# A minibinder against 3-hydroxyacyl-ACP dehydratase

A phenylalanine on a surface strand marks the binding site on this target, the 3-hydroxyacyl-ACP dehydratase from Bacteroidota. Beside it lie the aliphatic side chains of a helix and a loop rich in glycine and proline. All structures and binding outcomes described here were computed, and none came from an assay.

Target sequence: MEYEFIVEINPDDTLFQGHFPGRPVLPGVCTIQIVKECICSVLGKDLHFMNISQCKFIGMVDPQIDNRLTITFSYKNDEEQKTMVNASVSNADRVVSKIKAALV

Starting binder sequence: MNNLFKKGKIIAIETFKIKGKEYTLILKETKEGNKFALLYENDEKEPLVVGKIPYKEEIKETLILLIKLALEEDDEEQLYNLFNPYN

A model of the two together, with the target as the first chain:
């Protein structure tokens, strides 16, 4: 089963200020954290990454151009209460990140 | 030499080894409240990567996992993308 979330980033967040002028981009770690929060929301659980087996940052996210992330993921639970996730993040109609991870 | 990102109060230090090299992740906070991550390799004087991050305890754990993955794969580009490098 595949799930979909749309998350809006505040482009005026101070995280995007104080960098070199002209290019405030979302740090890759923030994208991954947003994915975790979406997963926790769907499952109704307070999960944390146990490991991350794949993570690719394919495109930059500039909230001034497009502040919406579309997160899609699927999951499976194993016998040991691990949640195995395969996720993709899209911005500006392009895939910008792909993640495979285990949460507990 | 002006190492502005080396100034500020250290709020976390983590060390780990990947492929026989030792890495030190330092999280710092400036007087203005800006938070930076600095990653050092071995005893190098200049950081391999520096970037502005929002600091929360959960981000540190996620960041360490992603740094380790990028270092295991020898993927310097993915390492930079984690931090939103200052430019």
């Amino acid at each position: 089963m595949e799930y979909e979330f749309i998350v809006e980033i505040n482009p005026d967040d101070t995280l995007f200020q104080g960098h070199f002028p002209g290019r405030p981009v979302l740090p890759g770690v923030c994208t991954i954290q947003i994915v975790k929060e979406c997963i926790c929301s769907v499952l109704g659980k307070d999960l944390h990454f146990m490991n991350i087996s794949q993570c690719k940052f394919i495109g930059m996210v500039d909230p001034q151009i497009d502040n919406r992330l579309t997160i899609t993921f699927s999951y499976k639970n194993d016998e040991e209460q691990k949640t195995m996730v395969n996720a993709s993040v899209s911005n500006a109609d392009r895939v910008v990140s792909k993640i495979k991870a285990a949460l507990v | 030499m002006n190492n502005l990102f080396k100034k500020g109060k250290i709020i976390a230090i983590e060390t780990f080894k990947i492929k026989g090299k030792e890495y030190t992740l330092i999280l710092k906070e400036t007087k203005e409240g800006n938070k930076f991550a600095l990653l050092y390799e071995n005893d190098e004087k200049e950081p391999l990567v520096v970037g502005k991050i929002p600091y929360k305890e959960e981000i540190k754990e996620t960041l360490i996992l992603l740094i380790k993955l990028a270092l295991e794969e020898d993927d310097e580009e993915q390492l930079y993308n984690l931090f939103n490098p200052y430019n």

In the starting model, the binder's first helix laid Thr62, Leu65, Leu66 and Leu69 across the target's helix and strand, while its second helix met target Gly28, Val29 and Phe57. Every replacement was made in the binder, and each mutant was built from and compared with the running best, initially the starting design.

## The first helix and the target's strand

With alanine in place of both Ile53 and Leu69, and histidine in place of Asp75, much predicted affinity was lost. Leu69 had lain along the target strand from Ile52 to Cys55, whereas alanine only grazed Ile52. His75 gave up the salt bridge to target Lys56, and Ala53 lost a faint contact with target Leu15. Lost packing and lost charge pairing could both have contributed.

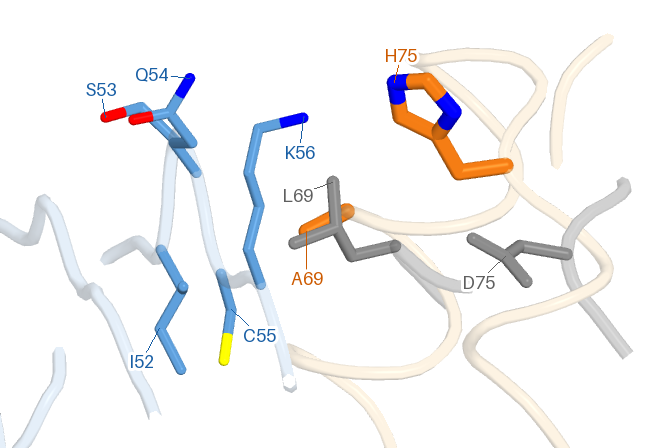
Alanine in place of Leu69 and histidine in place of Asp75 near target Ile52 to Lys56, with old side chains gray, new ones orange and target residues blue. Each close-up shows one of several predicted models, with close polar atoms joined by dashes; the description keeps to bonds found in a majority of the models.

Swapped into the running best, phenylalanine in place of Leu65, tyrosine in place of Leu66 and alanine in place of Leu82 severely impaired modelled binding. Phe65 added contact with target Met50, but Tyr66 left target Val29 and Ile52 while reaching Phe57. Ala82 lost its packing on target Phe57 and its backbone hydrogen bond to Gly28. The rings may have fitted poorly, although no replacement was isolated.

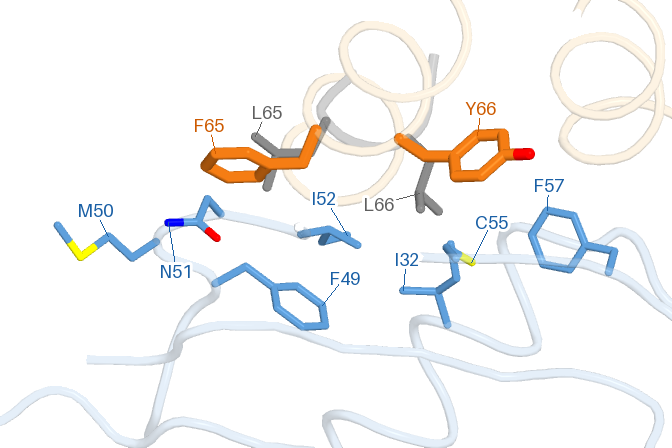
Tyrosine in place of Leu66 and phenylalanine in place of Leu65, with target Ile32, Phe49, Ile52 and Phe57.

Alanine in place of Thr62 with tryptophan in place of Leu69 was predicted to bind far more loosely than the running best. Threonine had packed against target Val29, Ile32 and Phe49 and hydrogen-bonded to Gln33, roles that a lone methyl group could not fill. Trp69 stayed on the target strand but missed Ser53. The binder also shifted, breaking hydrogen bonds to target Thr14 and Gly28.

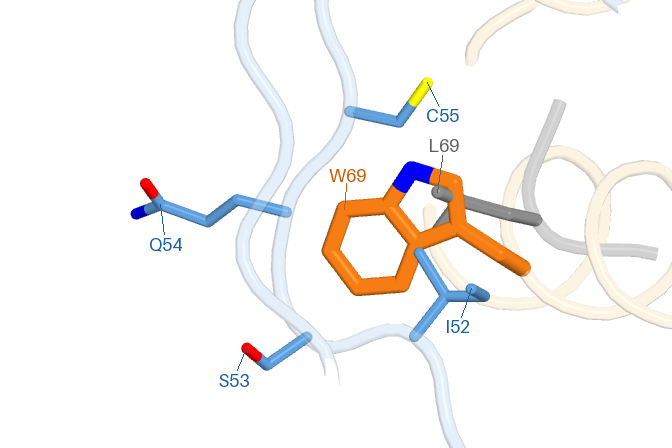
Tryptophan in place of Leu69, beside target Ile52 to Cys55.

The mutant with valine in place of Ile53, proline in place of Leu66 and alanine in place of Gln78 behaved as a compromised binder in the model. Pro66 no longer reached target Val29 or Cys55, and proline tends to distort a helix. Ala78 lost glutamine's hydrogen bond to the backbone of target Phe57, while Val53 remained marginal. A new salt bridge from binder Glu61 to target Lys36 apparently did not compensate.

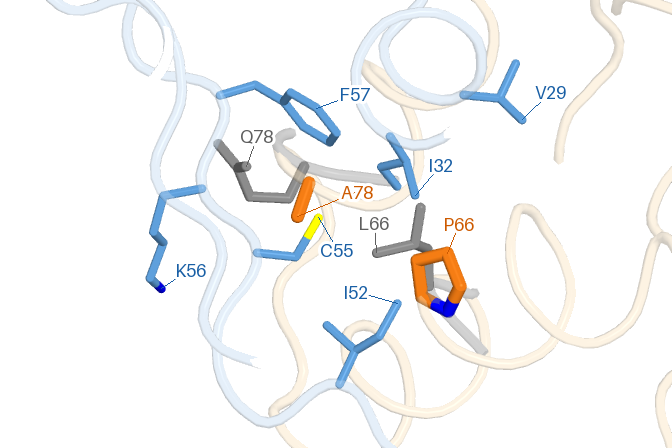
Proline in place of Leu66 and alanine in place of Gln78, with target Val29, Ile52, Cys55 and Phe57.

With serine in place of Glu58, isoleucine in place of Leu69 and valine in place of Asn87, predicted affinity fell steeply. The binder could not be placed reliably, so its contacts offered no explanation. Only Leu69 had been firmly engaged, which made it a plausible suspect, since isoleucine branches nearer the backbone and suits a helix less well.

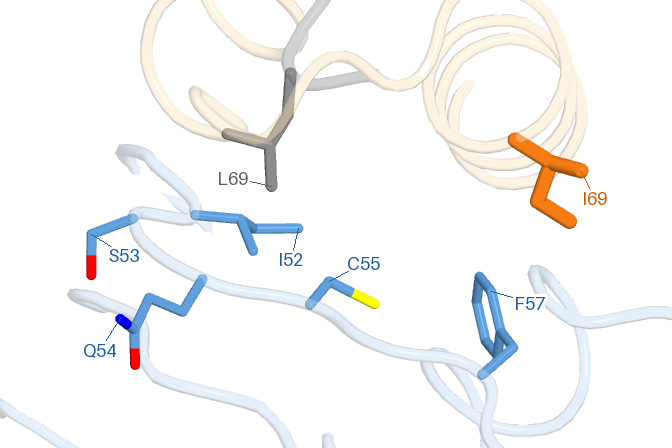
Isoleucine in place of Leu69, overlaid on the earlier design's pose near target Ile52 to Cys55 and Phe57.

Introducing lysine in place of Leu66 and threonine in place of Asn81 greatly impaired predicted binding. Again the position of the binder was uncertain. Leu66 had sat among target Val29, Ile32, Ile52 and Cys55, where burying a charge would probably be costly. The loss of Asn81, which had rested on target Phe57, may also have mattered.

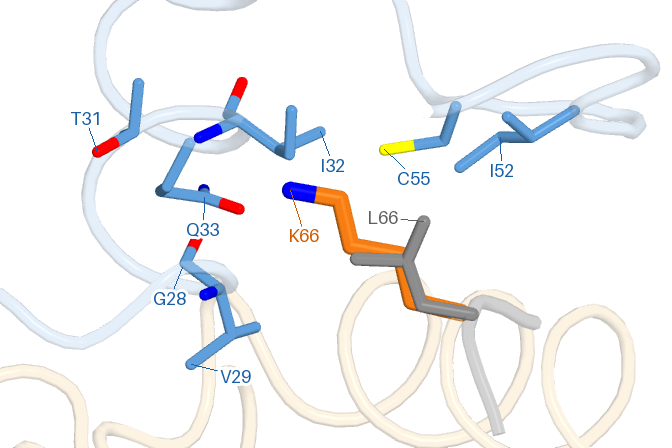
Lysine in place of Leu66, overlaid on the earlier design's pose among target Val29, Ile32, Ile52 and Cys55.

Tyrosine in place of Leu63 was expected to bind more loosely than the running best. Both side chains packed against target Val29, so the contacts did not explain the decline. The larger, more polar ring may have been harder to accommodate.

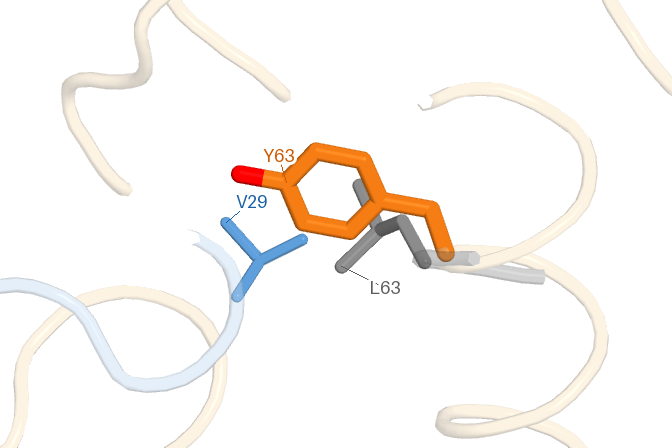
Tyrosine in place of Leu63, next to target Val29.

## The rim of the site and the second helix

The mutant with tyrosine in place of Lys52 behaved in the model as a binder equivalent to the running best. From the binder's fourth strand, lysine had hydrogen-bonded to the backbone of target Thr14 and Gln17 and packed on Leu15. Tyrosine lay against target His19 and Phe20 instead, apparently an even trade. Lysine was retained.

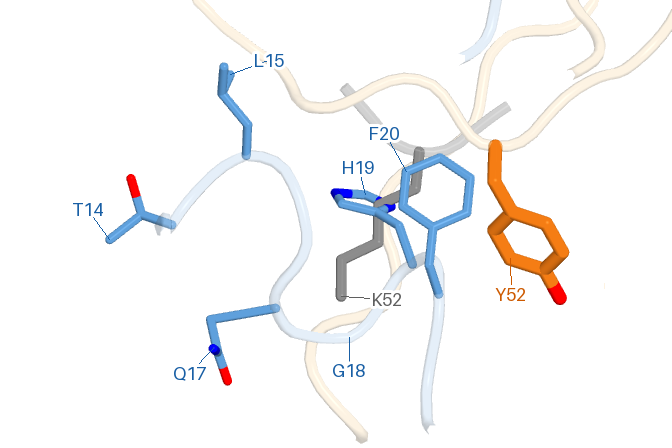
Tyrosine in place of Lys52, beside the target loop from Thr14 to Phe20.

As a result of glycine in place of Asn84, predicted affinity was gained. This loop asparagine had hydrogen-bonded to target His19 and the backbone of Val25, whereas glycine only brushed Val25 and Pro27. However, binder Ile53 now packed on target Pro27 and Val29, and binder Leu82 on target Val29. Removing the side chain may have let the surfaces settle together. This mutant became the running best.

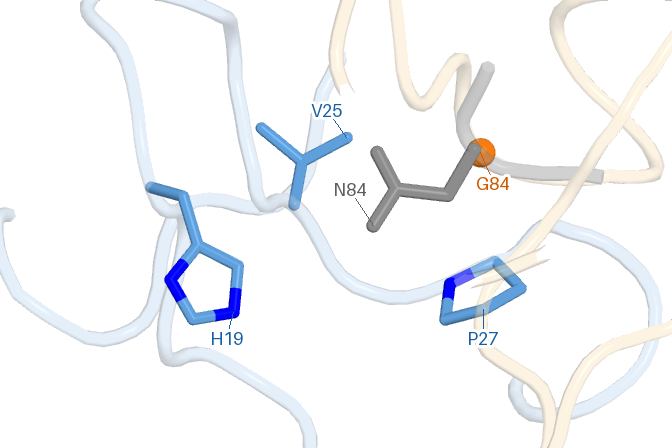
Glycine in place of Asn84, with target His19, Val25 and Pro27.

Swapped into the running best, threonine in place of Glu58 did not appreciably alter modelled binding. Glutamate, on the first helix, had made only glancing contact with target Gln33, Lys36 and His48. Threonine hydrogen-bonded to Gln33, but an exposed bond competes with water and may be worth little. It was not kept.

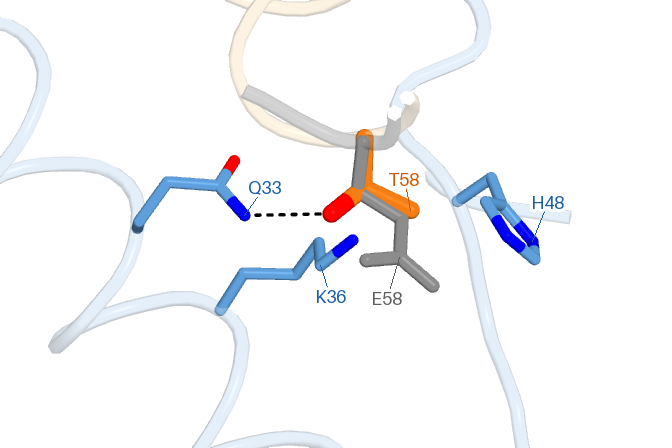
Threonine in place of Glu58, with target Gln33, Lys36 and His48.

Lysine in place of Leu4, tyrosine in place of Leu65 and glutamine in place of Asn81 together were predicted to bind much more loosely. Lys4 largely withdrew from target His19. Tyr65 hydrogen-bonded to the backbone of target Ile52 but left Phe49, and binder Leu69 lost target Gln54. Gln81 added packing on target Pro24 and a hydrogen bond to the Phe57 backbone. The new polar contacts seemingly failed to offset the disturbed packing.

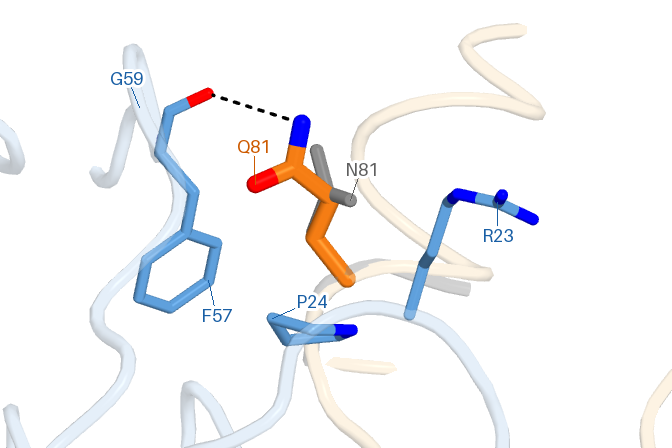
Glutamine in place of Asn81, with target Arg23, Pro24, Phe57 and Gly59.

The mutant with methionine in place of Asn81 and alanine in place of Leu82 behaved as an improved binder in the model. Met81 extended its packing from target Phe57 to Gly59 and Met60, a surface that could suit a flexible nonpolar chain. Ala82 gave up packing on target Val29 and Phe57, and binder Leu66 now reached that ring. Both positions kept their backbone hydrogen bonds. The pair was carried forward with the credit undivided, and suggested that Ala82 alone had not caused the earlier steep decline.

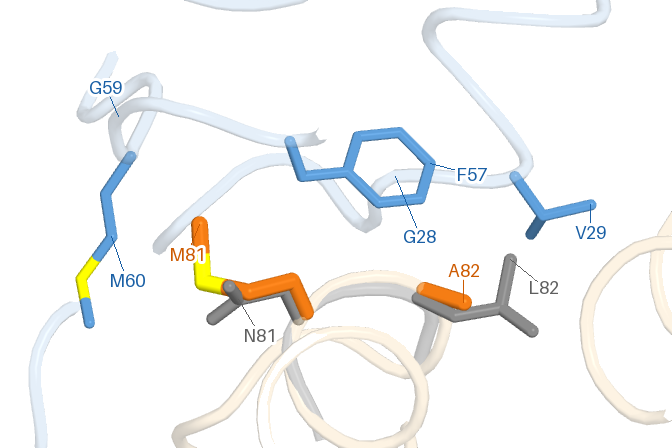
Methionine in place of Asn81 and alanine in place of Leu82, with target Gly28, Val29, Phe57, Gly59 and Met60.

## The binder's strands, loops and helical face

With valine in place of Leu38, predicted affinity was neither gained nor lost. Neither side chain, on the binder's third strand, made lasting contact with the target. Binder Leu65 recovered packing on target Phe49, which had lapsed in the running best, without evident benefit. Leu38 stayed.

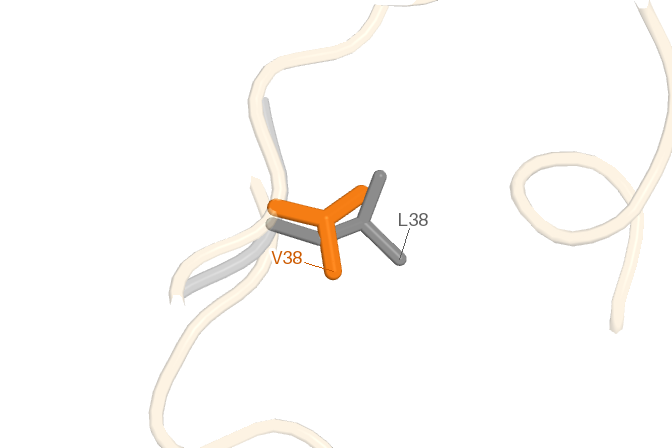
Valine in place of Leu38, with no target residue near enough to be drawn.

Introducing phenylalanine in place of both Leu66 and Gln78, with glutamine in place of Tyr86, impaired predicted binding. Phe66 added target Ile32, but binder Thr62 lost that residue and binder Leu69 lost target Gln54 and Cys55, suggesting that the ring crowded its neighbors. Phe78 left target Lys56 and could not hydrogen-bond to the Phe57 backbone. Gln86 gained packing on target Phe20 and a hydrogen bond to the Gly22 backbone.

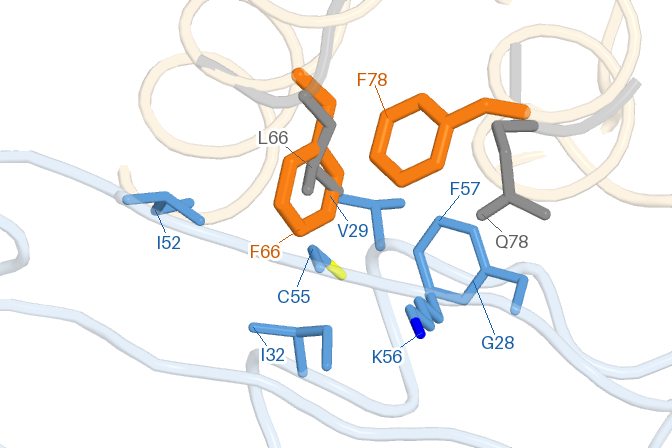
Phenylalanine in place of both Leu66 and Gln78, with target Ile32, Cys55, Lys56 and Phe57.

The combination of proline in place of Asn2, valine in place of Ile13 and serine in place of Glu58 was predicted to be about level with the running best. The first two positions had no stable target contact before or after. Glu58, which by now formed a salt bridge with target Lys36, gave way to a serine hydrogen-bonded to target Gln33, perhaps a comparable interaction. None was adopted.

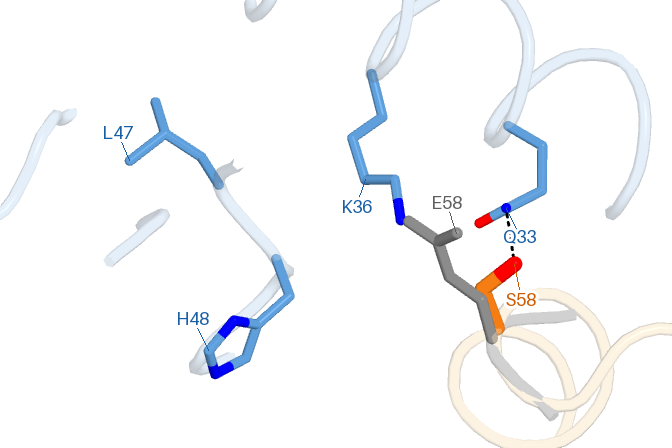
Serine in place of Glu58, with target Gln33, Lys36, Leu47 and His48.

The mutant with glycine in place of Asp43 matched the running best in modelled binding. This loop position stayed clear of the target, and new packing of binder Leu4 and Lys52 on target Phe20 brought no apparent advantage. Asp43 was retained.

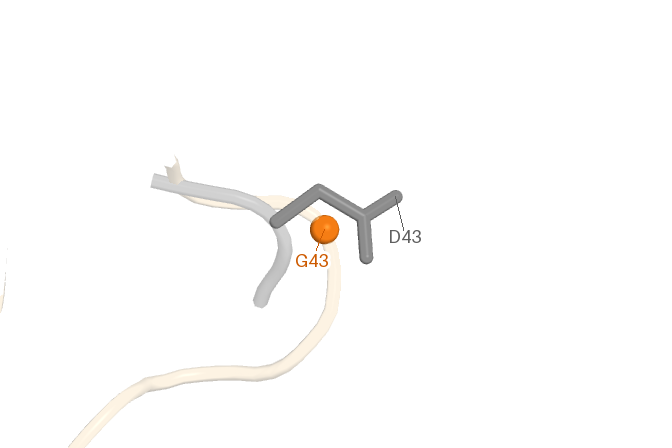
Glycine in place of Asp43, with no target residue within drawing range.

With valine in place of Ile18, threonine in place of Lys35 and serine in place of Glu58, predicted affinity was gained. Ser58 again exchanged the salt bridge to target Lys36 for a hydrogen bond to Gln33, and binder Leu65 regained target Phe49. Both changes had appeared before without benefit, so the contacts did not explain the gain. Val18 and Thr35, on strands lacking steady target contact at those positions, may have acted through the binder's fold. All three entered the running best.

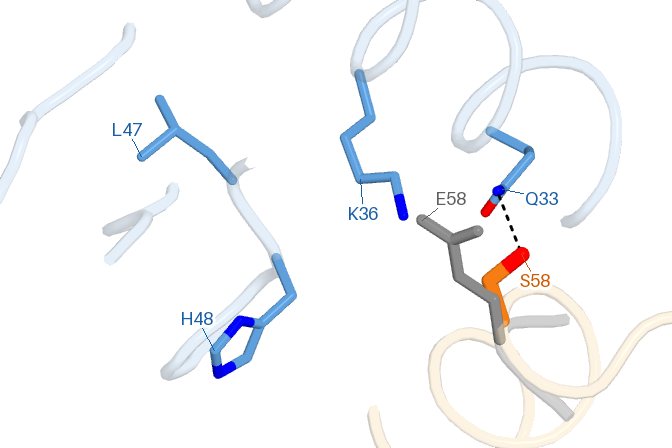
Serine in place of Glu58, near target Gln33, Lys36, Leu47 and His48.

Swapped into the running best, tryptophan in place of Pro54, tyrosine in place of Gly84 and leucine in place of Pro85 impaired modelled binding. Trp54 kept proline's packing on target Leu15 and Cys30, added Leu26 and Ile34, and hydrogen-bonded to Asp13. Tyr84 packed on target Val25 and Pro27. However, Leu85 lost proline's backbone hydrogen bond to target Val25 and its packing on Val25 and Met60, and binder Ser58 parted from target Gln33. The added bulk may have displaced the binder's tail.

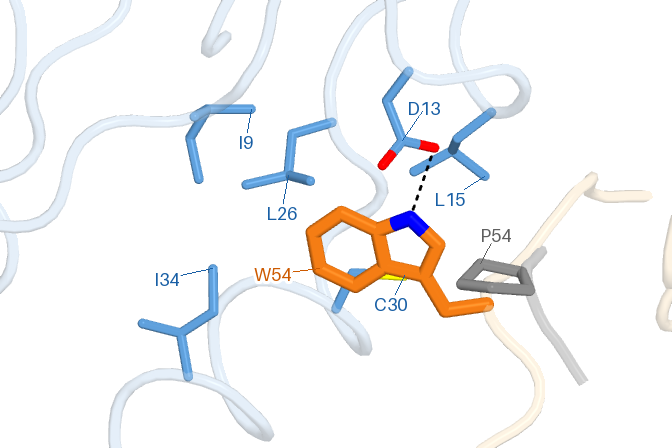
Tryptophan in place of Pro54, with target Asp13, Leu15, Leu26, Cys30 and Ile34.

## The interface as a whole

The best design overall carried Val18, Thr35, Ser58, Met81, Ala82 and Gly84. Its interface was modelled with confidence, and its predicted binding was far better than that of the starting design.

Final binder sequence: MNNLFKKGKIIAIETFKVKGKEYTLILKETKEGNTFALLYENDEKEPLVVGKIPYKESIKETLILLIKLALEEDDEEQLYMAFGPYN

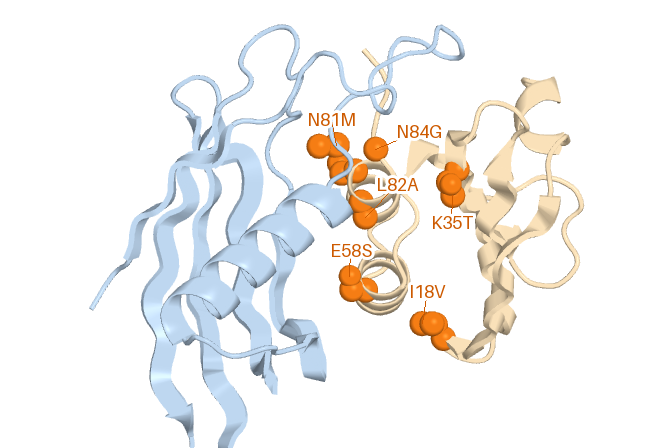
The final complex, with the target pale blue, the binder pale orange and side chains that differ from the start as orange spheres.

The predictions favored a first helix with medium-sized side chains over the target's nonpolar patch around Val29, Phe49, Ile52 and Cys55. Binder positions 63, 65, 66 and 69 did best with leucine, and position 62 with a threonine that both packed and hydrogen-bonded to target Gln33. Every mutant altering these positions fared worse, whether by rings, alanine, isoleucine, proline or charge, although only position 63 was tested alone.

Around target Phe57, the predictions favored a hydrogen-bonding glutamine at binder position 78, with Asp75 paired to target Lys56, and methionine at 81 alongside alanine at 82, their backbones bonded to the target at Gly28 and Val29. Glycine at 84 gave the only isolated gain, and Pro85 held the tail against target Val25. Binder positions 52 and 58 tolerated alternatives. The main things to avoid appeared to be bulk or charge on the helical face and large side chains at the start of the tail, even where they added contacts.